A phenylalanine sits on one of the target's helices, with aliphatic side chains and a tyrosine nearby and charged residues around the edge of this nonpolar patch. The target is a DNA-binding transcriptional regulator with an XRE-family helix-turn-helix domain, from an unclassified Fibrobacter, and the design is a 69-residue minibinder. All structures and binding outcomes here are computed, not measured.

Target sequence: MVYKEHVLKKVMRHIFLSRRQDKGLTQNGLSEISNITRQFISQVESGKRQPSVQTLCNLATAYGLSISELFLEIDTLYSQFDEGPGPENHP

Starting binder: SSPAERALEARLRRRYLETFILLRRLLDVEEQAGRTGSEADEREARRVAREIARSERGEEEDERMLEAL

A model of the two together, with the target as the first chain:
Amino acid sequence: MVYKEHVLKKVMRHIFLSRRQDKGLTQNGLSEISNITRQFISQVESGKRQPSVQTLCNLATAYGLSISELFLEIDTLYSQFDEGPGPENHP
Amino acid sequence: SSPAERALEARLRRRYLETFILLRRLLDVEEQAGRTGSEADEREARRVAREIARSERGEEEDERMLEAL
């Protein structure tokens, strides 16, 4: 599968935000348990940066997920964001 | 940021995406190989793993260069 970079950035932003919020963590809190810097978390959550594979592995570990489970979520969201209703394109 | 920094950041973003795509493929091939026992699938997994290692070395080099700027 070929990933569109702009869609993937939206997916990564969503995953980082939603899972952190679900756990009731601040960005500093996630940083402490994940070995990802707070600055990098902020950049991903603002849609400015694509996380590295190492960052994704650290995130999965912090949340008790296998990397396969995380990628399943990524793929599900990617399909939704890529296939989204496109309100400007289609009601 | 300088033009050199922006160029390195752009290249690093592309490398991160390349490694991400390769890891996604590795996970798919490994899962399939585990179900089928196919030697062809195991060969492909090894090929992709080598490509990941090569891509990660490139990321590390680019990260060092960016930090030095």

The first mutant combines Phe20Leu and Ile21Gln in the binder's first helix. Phe20 nestles among target Tyr3, Leu8, Met12, Leu56, Phe71 and Ile74, while Ile21 leans on target Tyr3. Given these mutations, the mutant is expected to fall short of the starting design in binding, and it is dropped. It cannot be placed reliably on the target. Both changes remove nonpolar surface, a likely cause, but their effects cannot be separated.

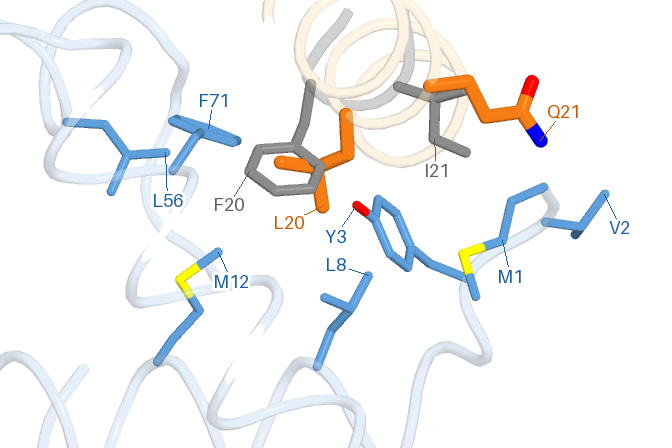
Phe20Leu and Ile21Gln near target Tyr3, Leu8, Met12, Leu56 and Phe71, with old side chains gray, new ones orange and target residues blue. Dashes in these pictures mark polar contacts in a single prediction; the description keeps to bonds found in a majority of the models.

Leu12Met changes a first-helix residue that only grazes target Arg49. The prediction is a setback, so Leu12 stays. No trustworthy bound arrangement emerges, and so faint a contact does not explain why.

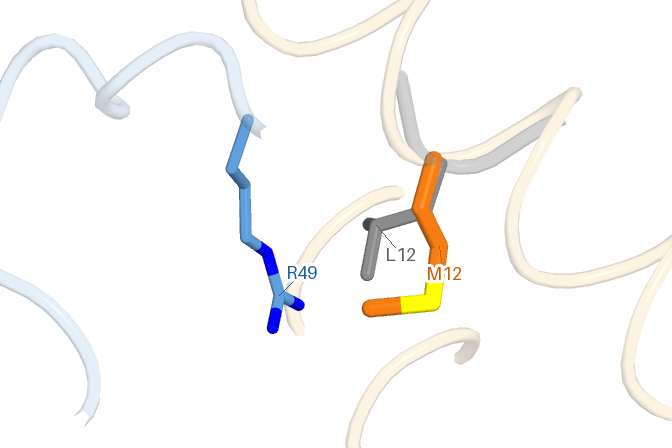
Leu12Met beside target Arg49, with the mutant laid onto the earlier design's pose.

Next come Leu17Phe, Thr19Gly and Ser55Asn. Leu17 brushes target Leu8, Thr19 rests on target Val53, and Ser55, in the second helix, has no lasting contact. For predicted binding, the trio is highly beneficial, and this becomes the best design so far. Phe17 lies against target Tyr3, Glu5 and Leu8, Gly19 just reaches target Val53, and Asn55 remains uninvolved. Binder Tyr16 also gains target Phe40. The larger ring probably fills spare room, and glycine may let the helix settle closer, though no single mutation can take the credit.

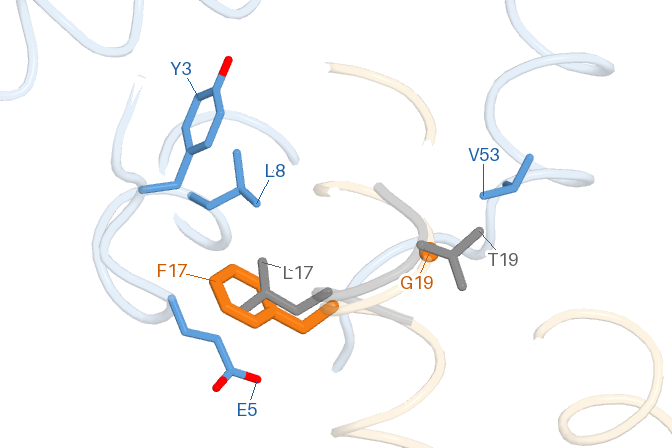
Leu17Phe and Thr19Gly with target Tyr3, Glu5, Leu8 and Val53.

Arg54Glu reverses a second-helix charge that has no regular partner on the target. The mutant is expected to bind about as well as the best design so far, and it is not kept. The glutamate finds no partner either, which presumably is why the charge matters little.

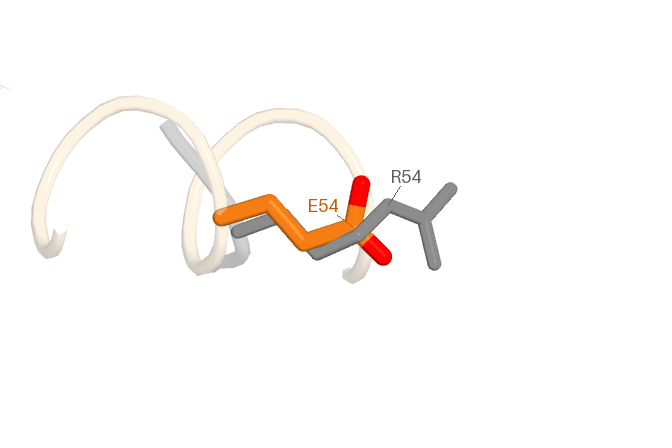
Arg54Glu, with no target residue close enough to draw.

Arg13Asp reverses a first-helix charge that forms a salt bridge with target Glu5. The computed result is an improvement, and the mutation is carried forward. Asp13 pairs with target Lys9 instead. With target Arg49 also nearby, this neighborhood may suit an acid better, even though the arginine has a salt bridge of its own.

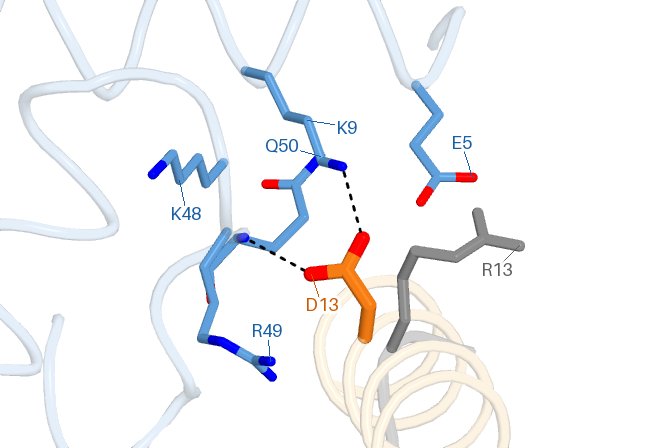
Arg13Asp among target Glu5, Lys9, Lys48, Arg49 and Gln50.

Glu9Leu, Asp13Arg and Arg24Lys all fall on the first helix. Glu9 skims target Arg49, Asp13 pairs with target Lys9, and Arg24 lies along target Tyr3 and Phe71 while bridging to Asp75. For modelled binding, the set is strongly detrimental and is discarded. Lys24 keeps the arginine's partners, but Leu9 loses touch, Arg13 hardly reaches target Glu5, and binder Tyr16 leaves target Arg49. Removing two acids near basic target residues is a plausible cause, although the lysine may contribute.

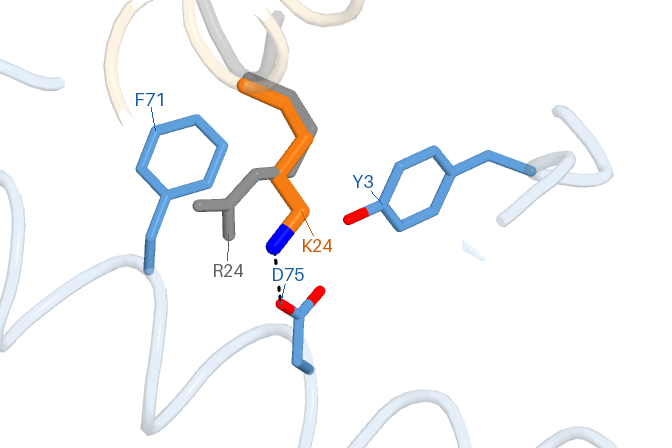
Arg24Lys with target Tyr3, Phe71 and Asp75.

Phe17Tyr and Arg24Phe alter the ring against target Tyr3, Glu5 and Leu8 and the arginine against target Tyr3, Phe71 and Asp75. Given this pair, binding is expected to fall far short of the best design so far. Tyr17 keeps its neighbors and adds a hydrogen bond to the backbone of target Tyr3. Phe24 retains the aromatic contacts but cannot form the salt bridge, and binder Leu23 loses target Ile67. Leaving target Asp75 unpaired may cost more than the new bond returns.

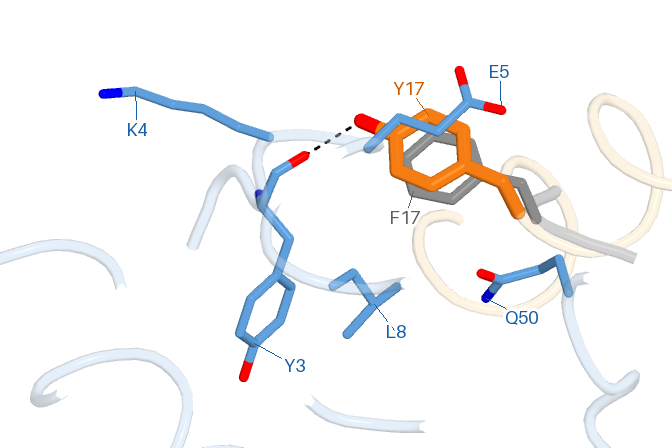
Phe17Tyr with target Tyr3, Lys4, Glu5 and Leu8.

Glu9Asp, Asp13Glu and Phe20Tyr change the acid near target Arg49, the acid paired with target Lys9, and the ring in the nonpolar patch. The prediction is a large setback. Asp9 and Glu13 form salt bridges with target Arg49 and Lys9, respectively. Tyr20 hydrogen-bonds to the backbone of target Pro51 but gives up Phe71 and Ile74. Binder Tyr16 loses target Phe40 and Arg49, and binder Phe17 trades target Tyr3 for Lys9. One reading is that satisfying the hydroxyl displaces the ring and its neighbors, though the acids are not tested separately.

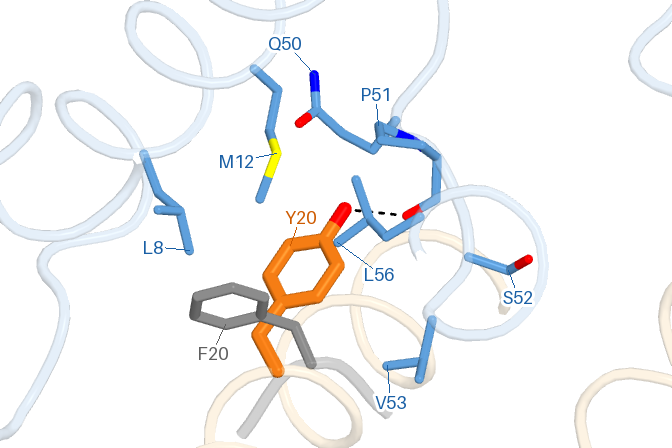
Phe20Tyr with target Leu8, Met12, Pro51, Val53 and Leu56.

Arg24His comes with Glu59Met. Arg24 meets target Tyr3, Phe71 and Asp75, while Glu59, in the second helix, lightly touches target Ser52. For predicted binding, the pair is very harmful, and no dependable complex results. Histidine is shorter and mostly uncharged, so it probably cannot stand in for arginine, but the methionine may share the blame.

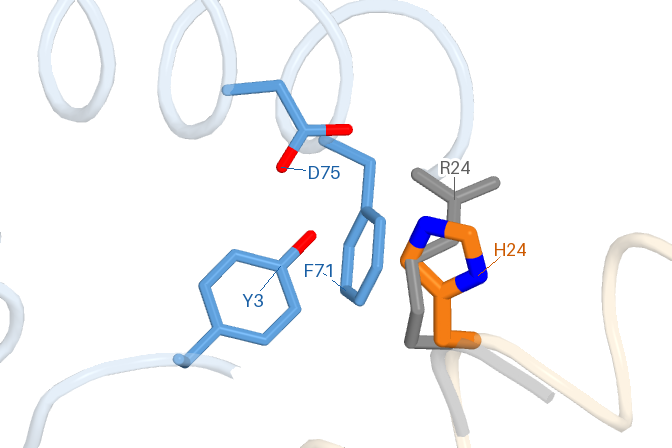
Arg24His with target Tyr3, Phe71 and Asp75.

Glu9Lys reverses the charge that skims target Arg49. This mutant is expected to bind less well than the best design so far. Lys9 makes no lasting contact, and target Arg49 shifts from binder Tyr16 to Asp13. An acid here may offer a loose attraction that lysine turns into repulsion.

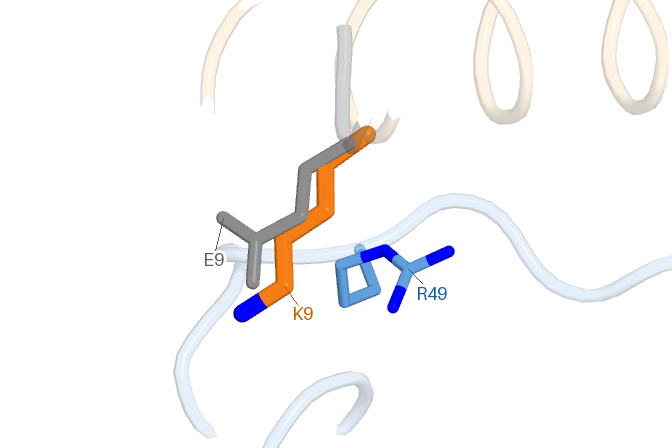
Glu9Lys beside target Arg49.

Arg15Met replaces a first-helix residue with no consistent target contact. The computed change is neutral, and Arg15 stays. Met15 also remains out of contact. Target Arg49 again moves from binder Tyr16 to Asp13, which suggests that this shift alone does not explain the Glu9Lys result.

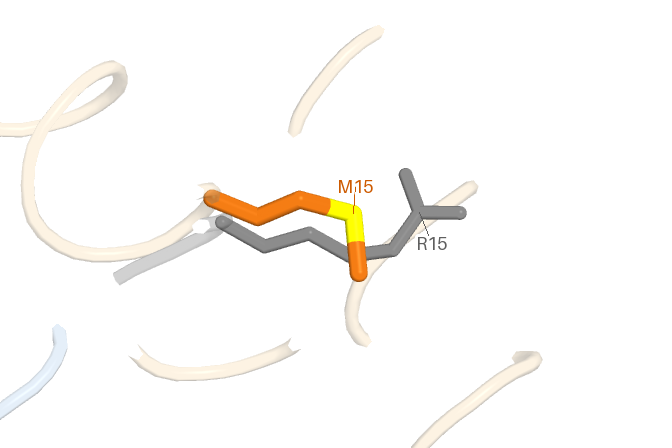
Arg15Met, with no target residue near enough to show.

Arg24Ser and Leu27Ala shorten two side chains that rest on target Phe71, the arginine also reaching target Tyr3 and Asp75. For modelled binding, this is severely detrimental, and the binder has no convincing placement. The small replacements probably leave the target's ring uncovered and its aspartate without a partner.

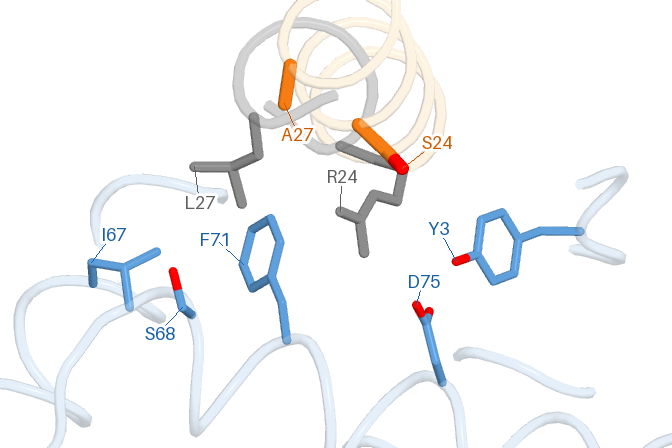
Arg24Ser and Leu27Ala with target Tyr3, Ile67, Phe71 and Asp75.

Another mutant carries Glu5Arg, Asp13Arg and Tyr16Gln. The binder's Glu5 has no stable contact, Asp13 pairs with target Lys9, and Tyr16 spreads over target Phe40 and the loop from Arg49 to Ser52. Given these mutations, binding is expected to lag far behind the best design so far. Arg5 finds no partner, Arg13 sits near the like charge of target Lys9, and Gln16 only grazes the loop. Repulsion and lost ring surface may both count.

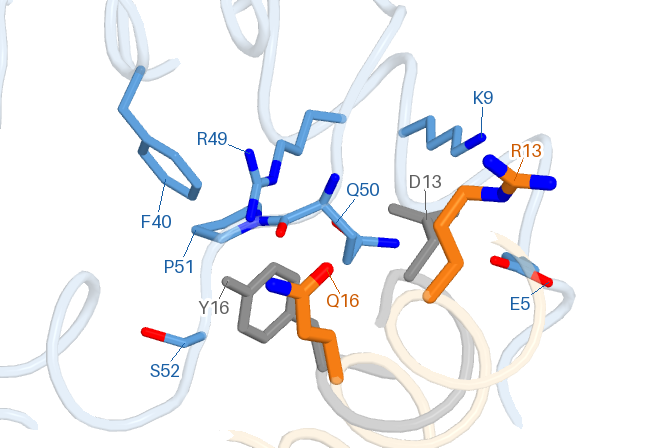
Tyr16Gln and Asp13Arg with target Glu5, Lys9, Phe40 and the Arg49 to Ser52 loop.

Gly19Tyr puts a ring where glycine just reaches target Val53. The prediction is a major setback, with no reliable bound arrangement. Since threonine and glycine both fit here, tyrosine is probably too bulky for the gap.

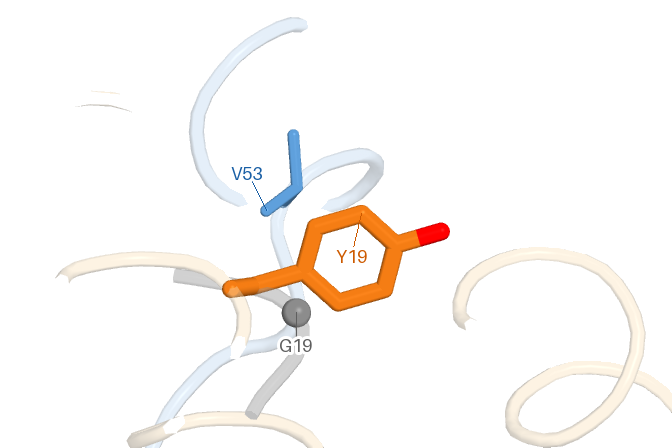
Gly19Tyr beside target Val53.

Tyr16Lys replaces the ring covering target Phe40 and the Arg49 to Ser52 loop. For predicted binding, it is strongly detrimental. Lys16 retains target Gln50 and Ser52 but brings a positive charge close to Arg49. As with glutamine, a flexible chain seems a poor substitute for the broad ring, and repulsion likely adds to the cost.

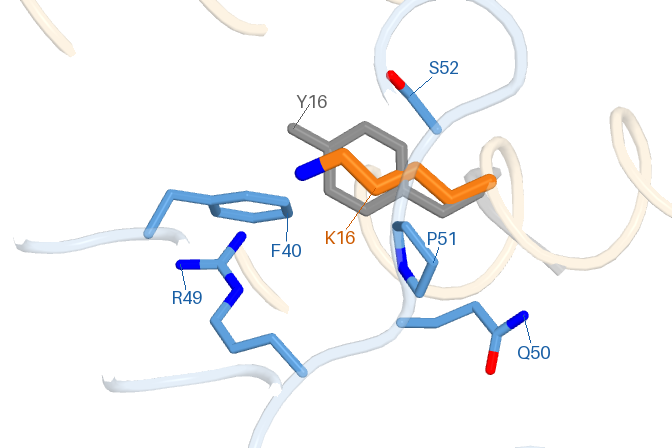
Tyr16Lys with target Phe40, Arg49, Gln50, Pro51 and Ser52.

Glu59Ser and Leu66Ile lie in the second helix, where Glu59 brushes target Ser52 and Leu66 makes no lasting contact. Given the pair, the mutant is expected to surpass the best design so far in binding, and both mutations are kept. Neither new residue holds on to the target, but binder Glu56 now rests on target Val53 and hydrogen-bonds to the backbone of Gln54, while binder Asp13 lets go of target Lys9. The benefit seems indirect, perhaps from a resettling of the second helix.

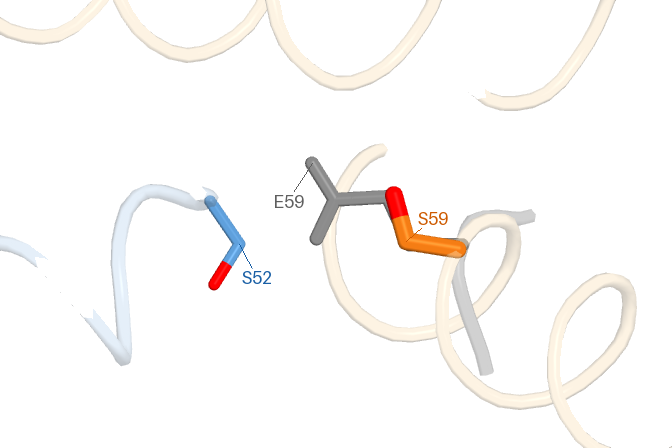
Glu59Ser beside target Ser52.

That mutant is the best overall and is predicted to bind far better than the start. It carries Arg13Asp, Leu17Phe, Thr19Gly, Ser55Asn, Glu59Ser and Leu66Ile, and in its confidently modelled complex Asp13 pairs with target Arg49.

Final binder: SSPAERALEARLDRRYFEGFILLRRLLDVEEQAGRTGSEADEREARRVAREIARNERGSEEDERMIEAL

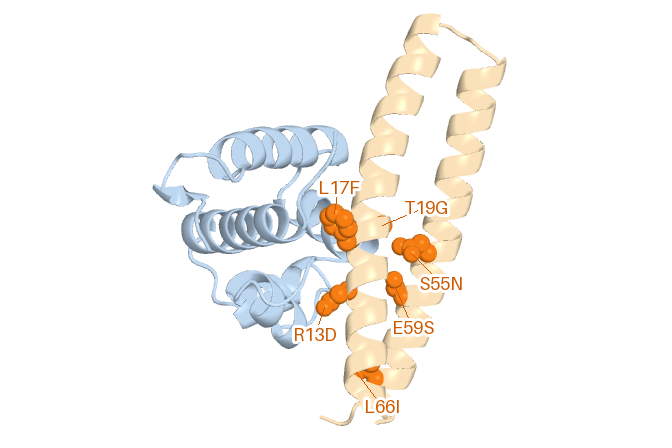
The whole final complex, with the target pale blue, the binder pale orange and side chains that differ from the start as orange spheres.

The predictions favor a first helix with a broad aromatic and aliphatic face. Binder Phe20 fills the nonpolar patch, Phe17 and Ile21 meet target Tyr3, Leu23 and Leu27 cover target Ile67 and Phe71, and Tyr16 lies over target Phe40 and the nearby loop. Around this core, they favor arginine at binder position 24 for target Asp75, acids at 9 and 13 near target Arg49 and Lys9, and a small residue at 19. From the second helix, Ile52 and Glu56 add support at target Val53.

Single mutations argue against bulk at binder position 19, methionine at 12, and positive charge at 9, 13 or 16. Combined mutations caution, less directly, against adding hydroxyls to Phe17 or Phe20, trimming the nonpolar face, or replacing Arg24. On this target, an extra hydrogen bond or salt bridge is not expected to help when it comes at the expense of those core contacts.